Interviewer: The target is phosphopantetheine adenylyltransferase from Nitrosopumilus ureiphilus.

Target sequence: MSKFSLVAMGGTFDIIHKGHLTLLSNAFDISDKVIIGLTSDELAEKKGKLPLHKYEKRLENLTTILLKKYPSNSFQISKLNNDFGPAVLEKKVQALVVSDETSNQGNILNKLRAEKNLPPVQIITVPMFLAKDGKRISTTRIKNSEIDIEGNSLSIDK

Starting minibinder: EDLEYAYDFEEVDDASLFLYVNPDRKRYNPGVLFPDGDLYAFPPAKNPAEVPDALEELIRFARSR

Folding the sequences together gives this model.
């Protein structure tokens, strides 16, 4: 029995790794439906992210993973051209799932929702799954060949 | 599995309707990709005999937007 009917989360999901999967697992464990904001190529570039994959490929990869892992859940992937898209401003959204590093986004969202006379969302902060070296898993570390998508070290001399 | 198990079967007002087939479990998840880049995925039909009804509901959903 799910705690929520509808929760939101977001990200770039360029190289999907264990940290992303931990966030997704927590969201799907607590909600019947999950809205995932997926950054557009334009927004990612404005933020300096420089993803390896274009939006269409990131959408395909994320969709495939979600259908395989959460076949009994409903989900929506919404393209984000700004930090907060129209989906997370719907009255029916009950919670926002964030990481330790992004938990302040919930406070910013609730200020915006209050300005629009919407009820606040509950902020669900999920600790990130750590790499084997005790540091967080990040796409930058994967792109730099420090770790794999499971967080295993790729350099023997480290 | 990858998206080669997802079959585009109809376009409704430029939205692409698909059915994801999980071969190991014979589950059929209907979904739709809209031209603005939004994607919706729904739970599977309860059994293969209900797939036609689930597709009709998906078409109605795609037209309602």
């Amino acid at each position: 029995m799910s705690k929520f009917s509808l929760v939101a989360m977001g990200g770039t999901f360029d190289i999907i790794h264990k940290g992303h999967l931990t966030l997704l697992s927590n969201a799907f464990d607590i909600s019947d439906k999950v809205i995932i904001g997926l950054t557009s190529d334009e927004l990612a570039e404005k933020k300096g992210k420089l993803p390896l994959h274009k939006y269409e490929k990131r959408l395909e990869n994320l969709t495939t993973i979600l259908l395989k892992k959460y076949p009994s859940n409903s989900f929506q992937i919404s393209k984000l051209n700004n930090d907060f898209g129209p989906a997370v401003l719907e009255k029916k959204v009950q919670a926002l799932v964030v990481s330790d590093e992004t938990s302040n986004q919930g406070n910013i969202l609730n200020k915006l929702r209050a300005e629009k006379n919407l009820p606040p969302v509950q902020i669900i902060t999920v600790p990130m799954f750590l790499a084997k070296d005790g540091k967080r898993i990040s796409t930058t570390r994967i792109k730099n060949s420090e770790i794999d998508i499971e967080g295993n070290s790729l350099s023997i001399d480290k | 599995e990858d998206l080669e198990y997802a079959y585009d079967f109809e376009e409704v007002d430029d939205a692409s309707l698909f059915l994801y087939v999980n071969p190991d479990r014979k589950r059929y998840n209907p979904g739709v990709l809209f031209p603005d880049g939004d994607l919706y995925a729904f739970p599977p039909a309860k059994n293969p005999a209900e797939v036609p009804d689930a597709l009709e509901e998906l078409i109605r959903f795609a037209r309602s937007r």

Designer: Nothing here is measured: all structures and effects on binding are computed.

Interviewer: Take the binder mutations D2→K/L39→I/A41→I. D2 grazes target T64 and K68. In the binder's fourth strand, L39 rests against target L59 and T63 and pairs backbones with I77, while A41 hydrogen-bonds to S74 and F75 through its backbone and lies against F75. What happens?

Designer: Predicted affinity falls sharply, and no reliable pose emerges. Two branched side chains may crowd the place where binder and target strands pair, though lysine near target K68 could also be unfavorable.

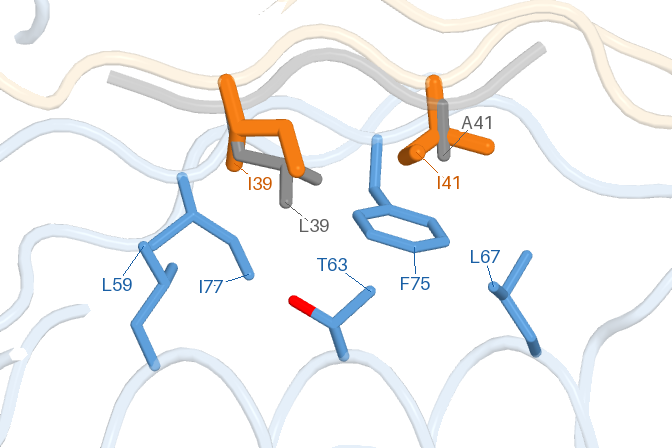
L39→I and A41→I near target L59, T63, F75 and I77, with old side chains gray, new ones orange and target residues blue. Here and below, any dashes link polar atoms that lie close in one sampled model; the text counts only contacts that most of the models share.

Interviewer: What about F18→L/A41→E/P43→N? F18, in the second strand, brushes target L67. A41 sits against target F75, and the loop residue P43 against S74.

Designer: This is expected to be a much weaker binder, and its placement is uncertain. Glutamate beside the target's aromatic F75 may bury a charge, but the other mutations could share the blame.

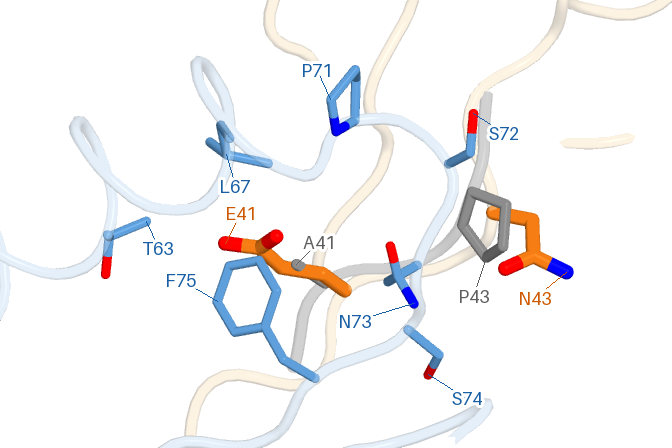
A41→E and P43→N, overlaid on the baseline pose near target S74 and F75.

Interviewer: And D2→E/E4→I/K46→Y? All are in loops. D2 only skims target T64 and K68, and E4 and K46 have no lasting contact.

Designer: Predicted affinity rises greatly, making this the baseline. E2 hydrogen-bonds through its backbone to target K68, I4 nestles against T64, L67 and K68, and Y46 hydrogen-bonds to S72. Binder Y20 also gains target T63 and binder P44 gains P71, though A41 loses its bond to S74. Isoleucine plausibly suits the nonpolar surface of that helix better than glutamate, but the credit cannot be divided.

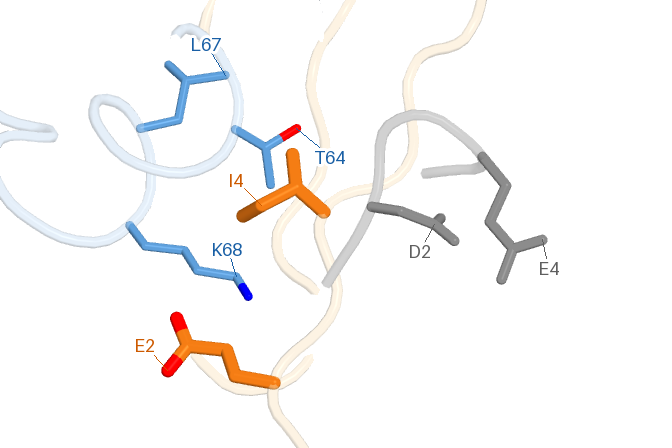
E4→I and D2→E by target T64, L67 and K68, with the old binder overlaid on the new pose.

Interviewer: Next is D13→R/Y40→S/P44→A. D13 has no regular partner. Y40, in the fourth strand, lies against target Q76 and hydrogen-bonds to it, and P44 touches target P71.

Designer: It scores far below the baseline, with no dependable pose. Serine keeps a hydroxyl but lacks tyrosine's reach and broad ring, so lost cover for target Q76 is one possible cause.

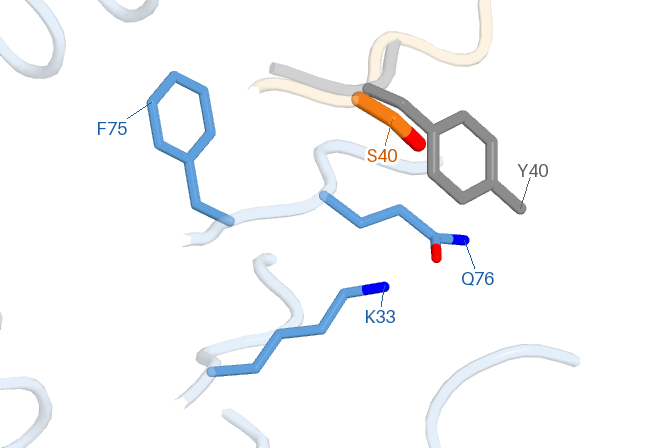
Y40→S near target K33, F75 and Q76.

Interviewer: How about E2→R/Y20→T/F42→Y? E2's backbone bonds to target K68. Y20, in the second strand, covers target T63 and L67, while F42 just reaches N73 and S74.

Designer: The combination is predicted to diminish binding severely, leaving the pose unresolved. Threonine may be too short to span the target helix, and arginine may be repelled by target K68.

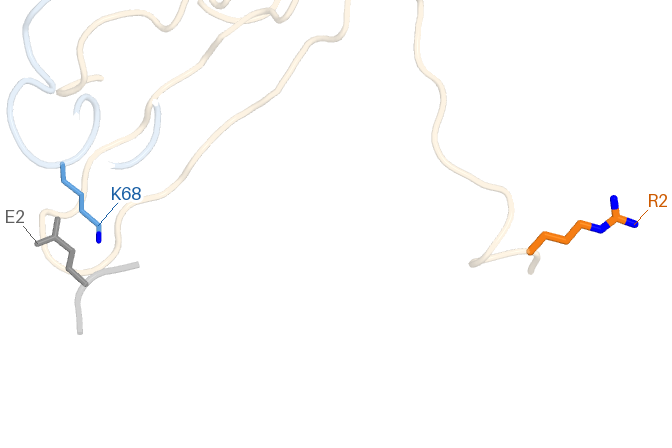
E2→R, superimposed on the baseline pose beside target K68.

Interviewer: Consider E1→D/L39→V/Y40→S. E1 grazes target K68, L39 contacts target L59, T63 and I77, and Y40 engages Q76.

Designer: It is far inferior by the score and finds no convincing position. Two neighbors in the pairing strand shrink together, probably removing packing on both its faces.

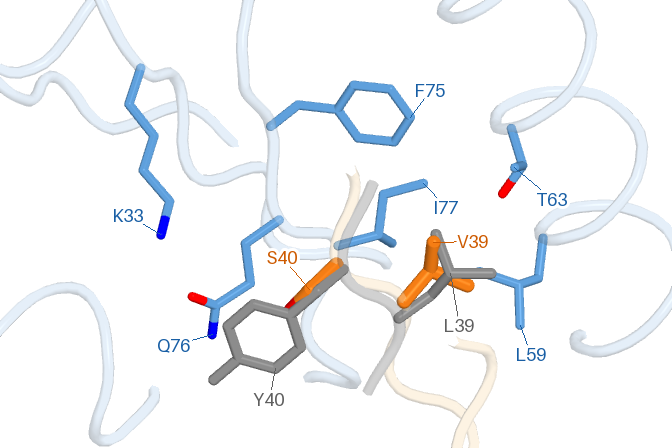
L39→V and Y40→S near target L59, T63, Q76 and I77.

Interviewer: What of E2→I/L39→I/P43→Q? E2 bonds to target K68, L39 meets L59, T63 and I77, and P43 now lies against S72 and S74.

Designer: Predicted affinity falls a long way, and the pose is unreliable. Isoleucine is as hydrophobic as leucine but branches closer to the backbone, so shape may matter at 39. That mutation is never made alone, however.

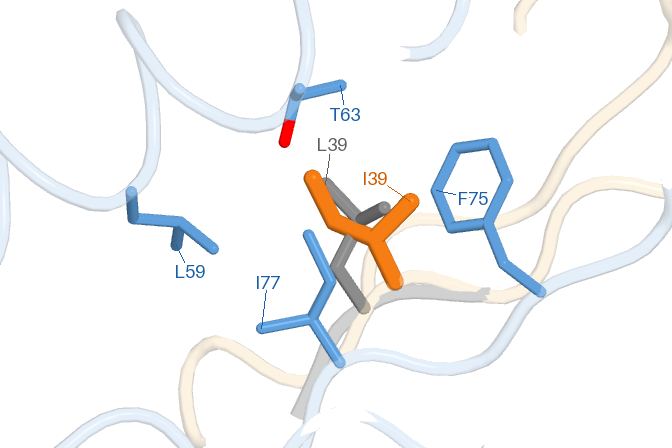
L39→I among target L59, T63, F75 and I77.

Interviewer: Then Y20→E/P43→F/P44→I? Y20 covers target T63 and L67, and the two prolines sit along target P71, S72 and S74.

Designer: A much weaker binder is expected, with no clear docking position. Glutamate brings charge toward the target's nonpolar L67, and two bulky residues may not fit against the target's loop.

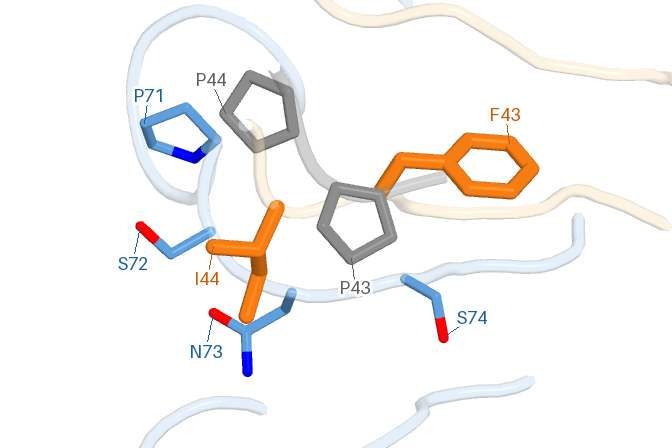
P43→F and P44→I, placed on the baseline pose near target P71, S72 and S74.

Interviewer: And G37→Y/Y40→F/P43→G? G37, in the fourth strand, hydrogen-bonds through its backbone to target Y55. Y40 bonds to target Q76, and P43 touches S72 and S74.

Designer: This variant scores far below the baseline and yields no trustworthy pose. A ring at 37 may obstruct the close approach to target Y55. Meanwhile, position 40 loses its hydroxyl, and glycine probably loosens the loop.

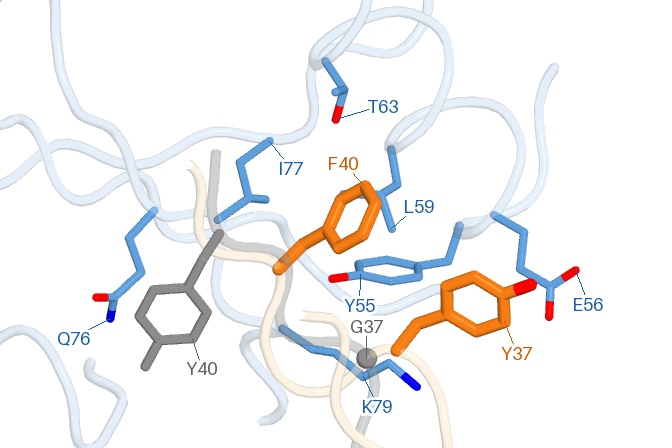
Y40→F and G37→Y near target Y55, L59 and Q76.

Interviewer: What does D36→E/D38→T/A41→I do? The loop residue D36 brushes target K79. D38, in the fourth strand, rests on target S78 and bonds to the backbone of K79. A41 pairs with F75.

Designer: It is predicted to diminish binding greatly. E36 still only brushes target K79, and T38 touches Q76 and S78 but lacks the K79 bond. I41 keeps its pairing with F75 and adds T63 and a backbone bond to S74, while binder I4 loses target T64. So isoleucine can be accommodated at 41, yet extra contacts do not ensure a better design. The missing K79 bond may be costly.

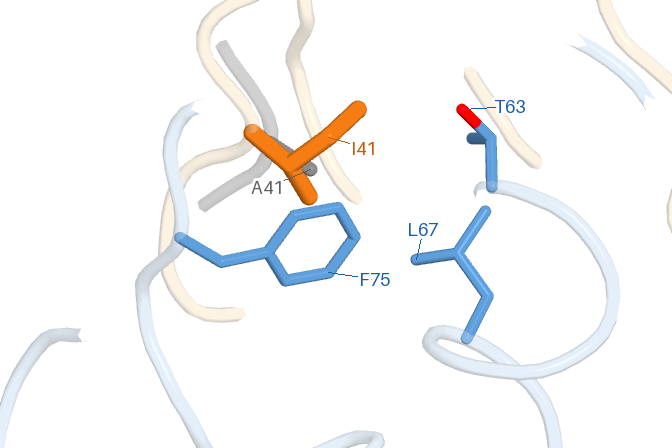
A41→I beside target T63, L67 and F75.

Interviewer: Take G37→A/L39→E/P43→A. G37 bonds to target Y55, L39 joins the target's helix at L59 and T63 to its strand at I77, and P43 meets S72 and S74.

Designer: Predicted affinity falls steeply, and the binder shifts. A37 loses target Y55, A43 only skims N73 and S74, and E39 hydrogen-bonds to S78. Binder Y40 takes over the contact with target L59 and the pairing with I77. The strand seems to slip in register, perhaps to keep glutamate out of a hydrophobic site.

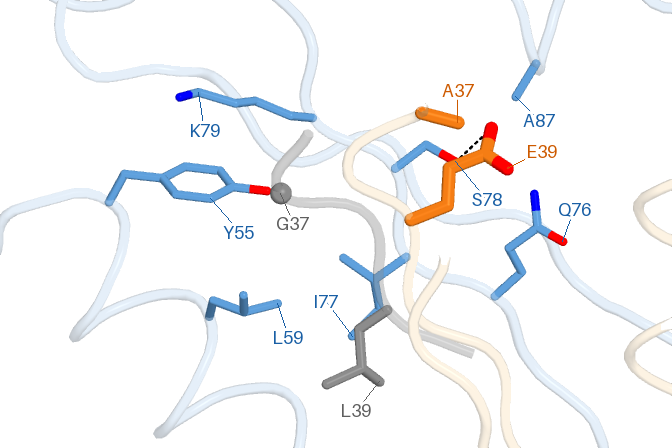
L39→E and G37→A near target Y55, L59, I77 and S78.

Interviewer: How does Y7→F/R27→I/P44→A fare? Y7, in the first strand, has no steady partner. R27, in the third strand, and P44 both lean on target P71.

Designer: It is superior by the score and becomes the baseline. F7 still has no partner, and I27 stays against target P71. A44 keeps that contact too and adds a backbone-to-backbone hydrogen bond with P71, while binder R25 gains a bond to the backbone of target K68. Alanine has the amide hydrogen that proline lacks, which may explain the new bond at 44. The same mutation appeared in the losing variant with D13→R and Y40→S, so its companions evidently matter.

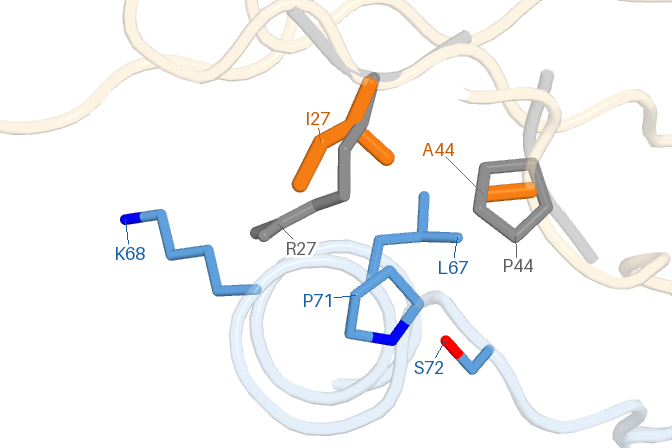
P44→A and R27→I around target K68, P71 and S72.

Interviewer: What about D14→G/D24→Q/P30→L? The aspartates are in loops and P30 is in the third strand, none in sustained contact with the target.

Designer: Predicted affinity is essentially unchanged, and the baseline stays. The replacements make no steady contact either, which probably explains the tolerance.

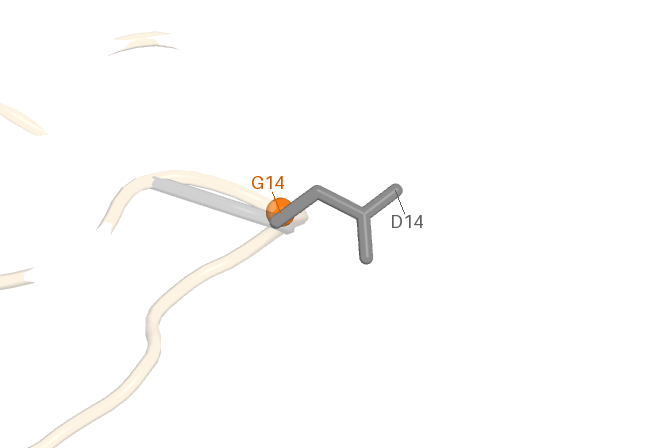
D14→G, with no target residue near enough to draw.

Interviewer: And E2→Y/L33→H/F42→M? E2 bonds to target K68 and lies against it. L33, in the third strand, grazes target L59, and F42 grazes P71 and N73.

Designer: This is expected to be a far weaker binder. Y2 touches target K68 without the hydrogen bond, H33 settles against L59, and M42 brushes N73. Despite gains along the target's loop, binder I4 loses target L67 and K68, and binder Y20 loses T63. A looser hold on the helix is a likely cause.

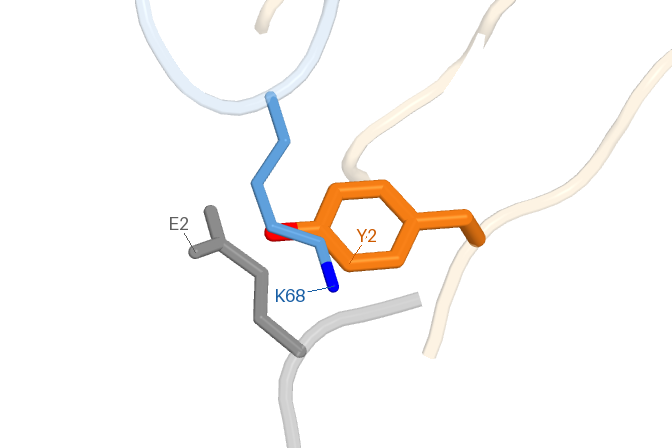
E2→Y beside target K68, with the old binder superimposed on the new pose.

Interviewer: Consider I4→T/R25→N/F42→L. I4 now sits against target L67 and K68, the loop residue R25 bonds to K68's backbone, and F42 skims P71 and N73.

Designer: It scores well below the baseline. Neither T4 nor N25 holds a contact, and L42 only brushes target N73. Binder E2 loses its bond to target K68 and binder Y20 loses T63, although L39 gains F75 and P43 gains N73. The smaller, polar replacements at 4 and 25 probably release that end of the helix.

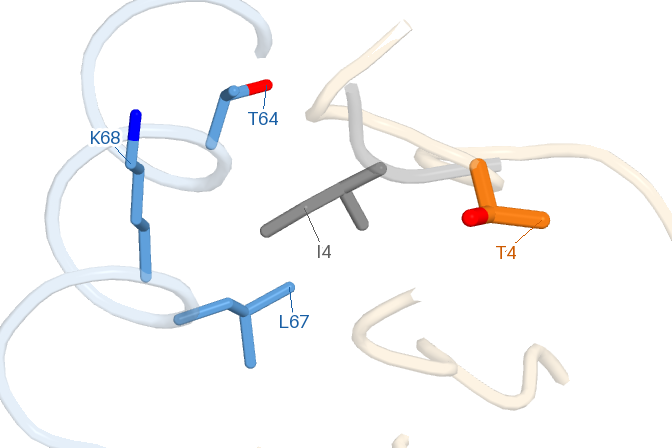
I4→T near target T64, L67 and K68.

Interviewer: What happens with Y20→G/L33→V/G37→S? Y20 covers target T63 and L67, L33 lightly meets L59, and G37 bonds to Y55.

Designer: Predicted affinity falls heavily, with no settled pose. Glycine at 20 removes the ring and may destabilize its strand, while serine adds bulk at 37. Either could be responsible.

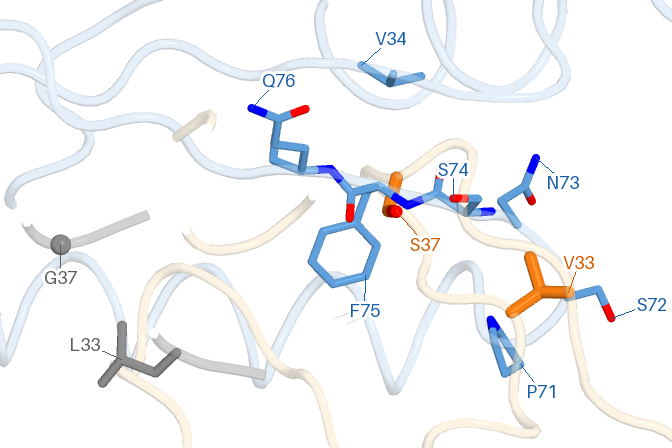
G37→S and L33→V, overlaid on the baseline pose with target V34 and P71 through Q76 drawn.

Interviewer: And I4→V/N29→D/L39→F? I4 contacts target L67 and K68. N29, in the third strand, touches L67 and bonds to P71's backbone. L39 meets L59, T63 and I77.

Designer: It is much inferior by the score, and its position is in doubt. Aspartate lacks the side-chain amide that can donate a bond to a backbone carbonyl. Phenylalanine may also be too large at 39, where smaller and charged replacements have likewise appeared only in losing variants.

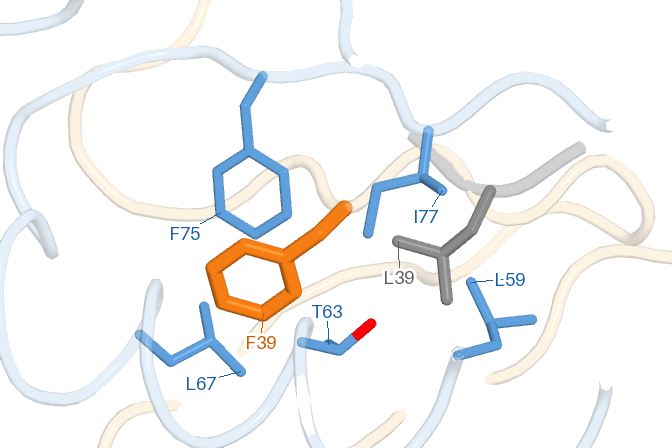
L39→F, set on the baseline pose among target L59, T63, F75 and I77.

Interviewer: How about I4→L/I27→R/A44→P? I4 lies against target L67 and K68, and I27 and A44 against P71, with A44 also bonded to its backbone.

Designer: These mutations are predicted to diminish binding greatly. L4 and R27 make no lasting contact, and P44 touches target P71 without the bond. Binder E2 trades its backbone bond to target K68 for a salt bridge, binder R25 loses its K68 bond, and binder Y20 loses target T63. This supports the residues adopted at 27 and 44, although the change of shape at 4 could also account for the loss.

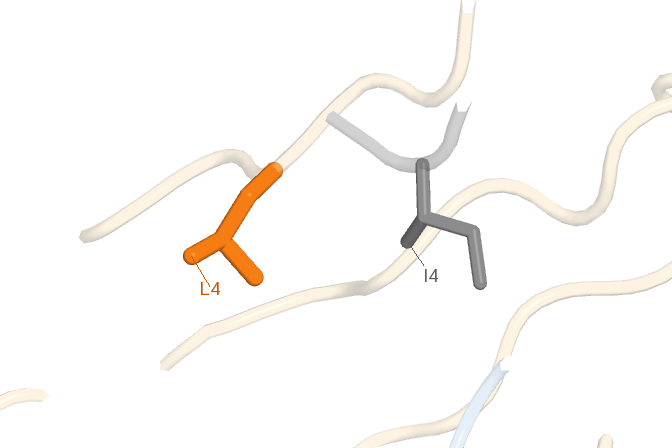
I4→L, with the old binder overlaid on the new pose and no target residue close enough to show.

Interviewer: Which design is best overall?

Designer: The one carrying D2→E/E4→I/Y7→F/R27→I/P44→A/K46→Y. It scores far above the starting design, and its interface is predicted with confidence.

Final sequence: EELIYAFDFEEVDDASLFLYVNPDRKIYNPGVLFPDGDLYAFPAAYNPAEVPDALEELIRFARSR

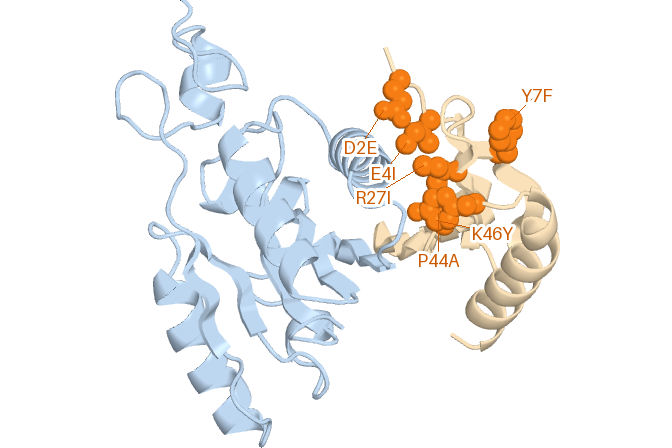
The final complex, with the target pale blue, the binder pale orange and side chains that differ from the start as orange spheres.

Interviewer: What does this target want from a binder?

Designer: The predictions favor a strand that pairs with target F75 and I77 through binder A41 and L39. Along it, they favor leucine at 39 against target L59 and T63, glycine at 37 by Y55, aspartate at 38 for the K79 backbone, and tyrosine at 40 over Q76.

On the target helix, they favor nonpolar cover around L67 from binder I4 and Y20, with binder E2 and R25 hydrogen-bonding to target K68. At the target's loop, binder I27 and A44 flank P71, binder N29 and A44 bond to its backbone, P43 rests on target S74, and Y46 bonds to S72.

They disfavor charge in the nonpolar sites, any side chain at 37, smaller residues at 20 or 40, proline at 44, and even similar hydrophobic substitutes at 4 or 39. Because the mutations always come in groups, each of these preferences is an inference.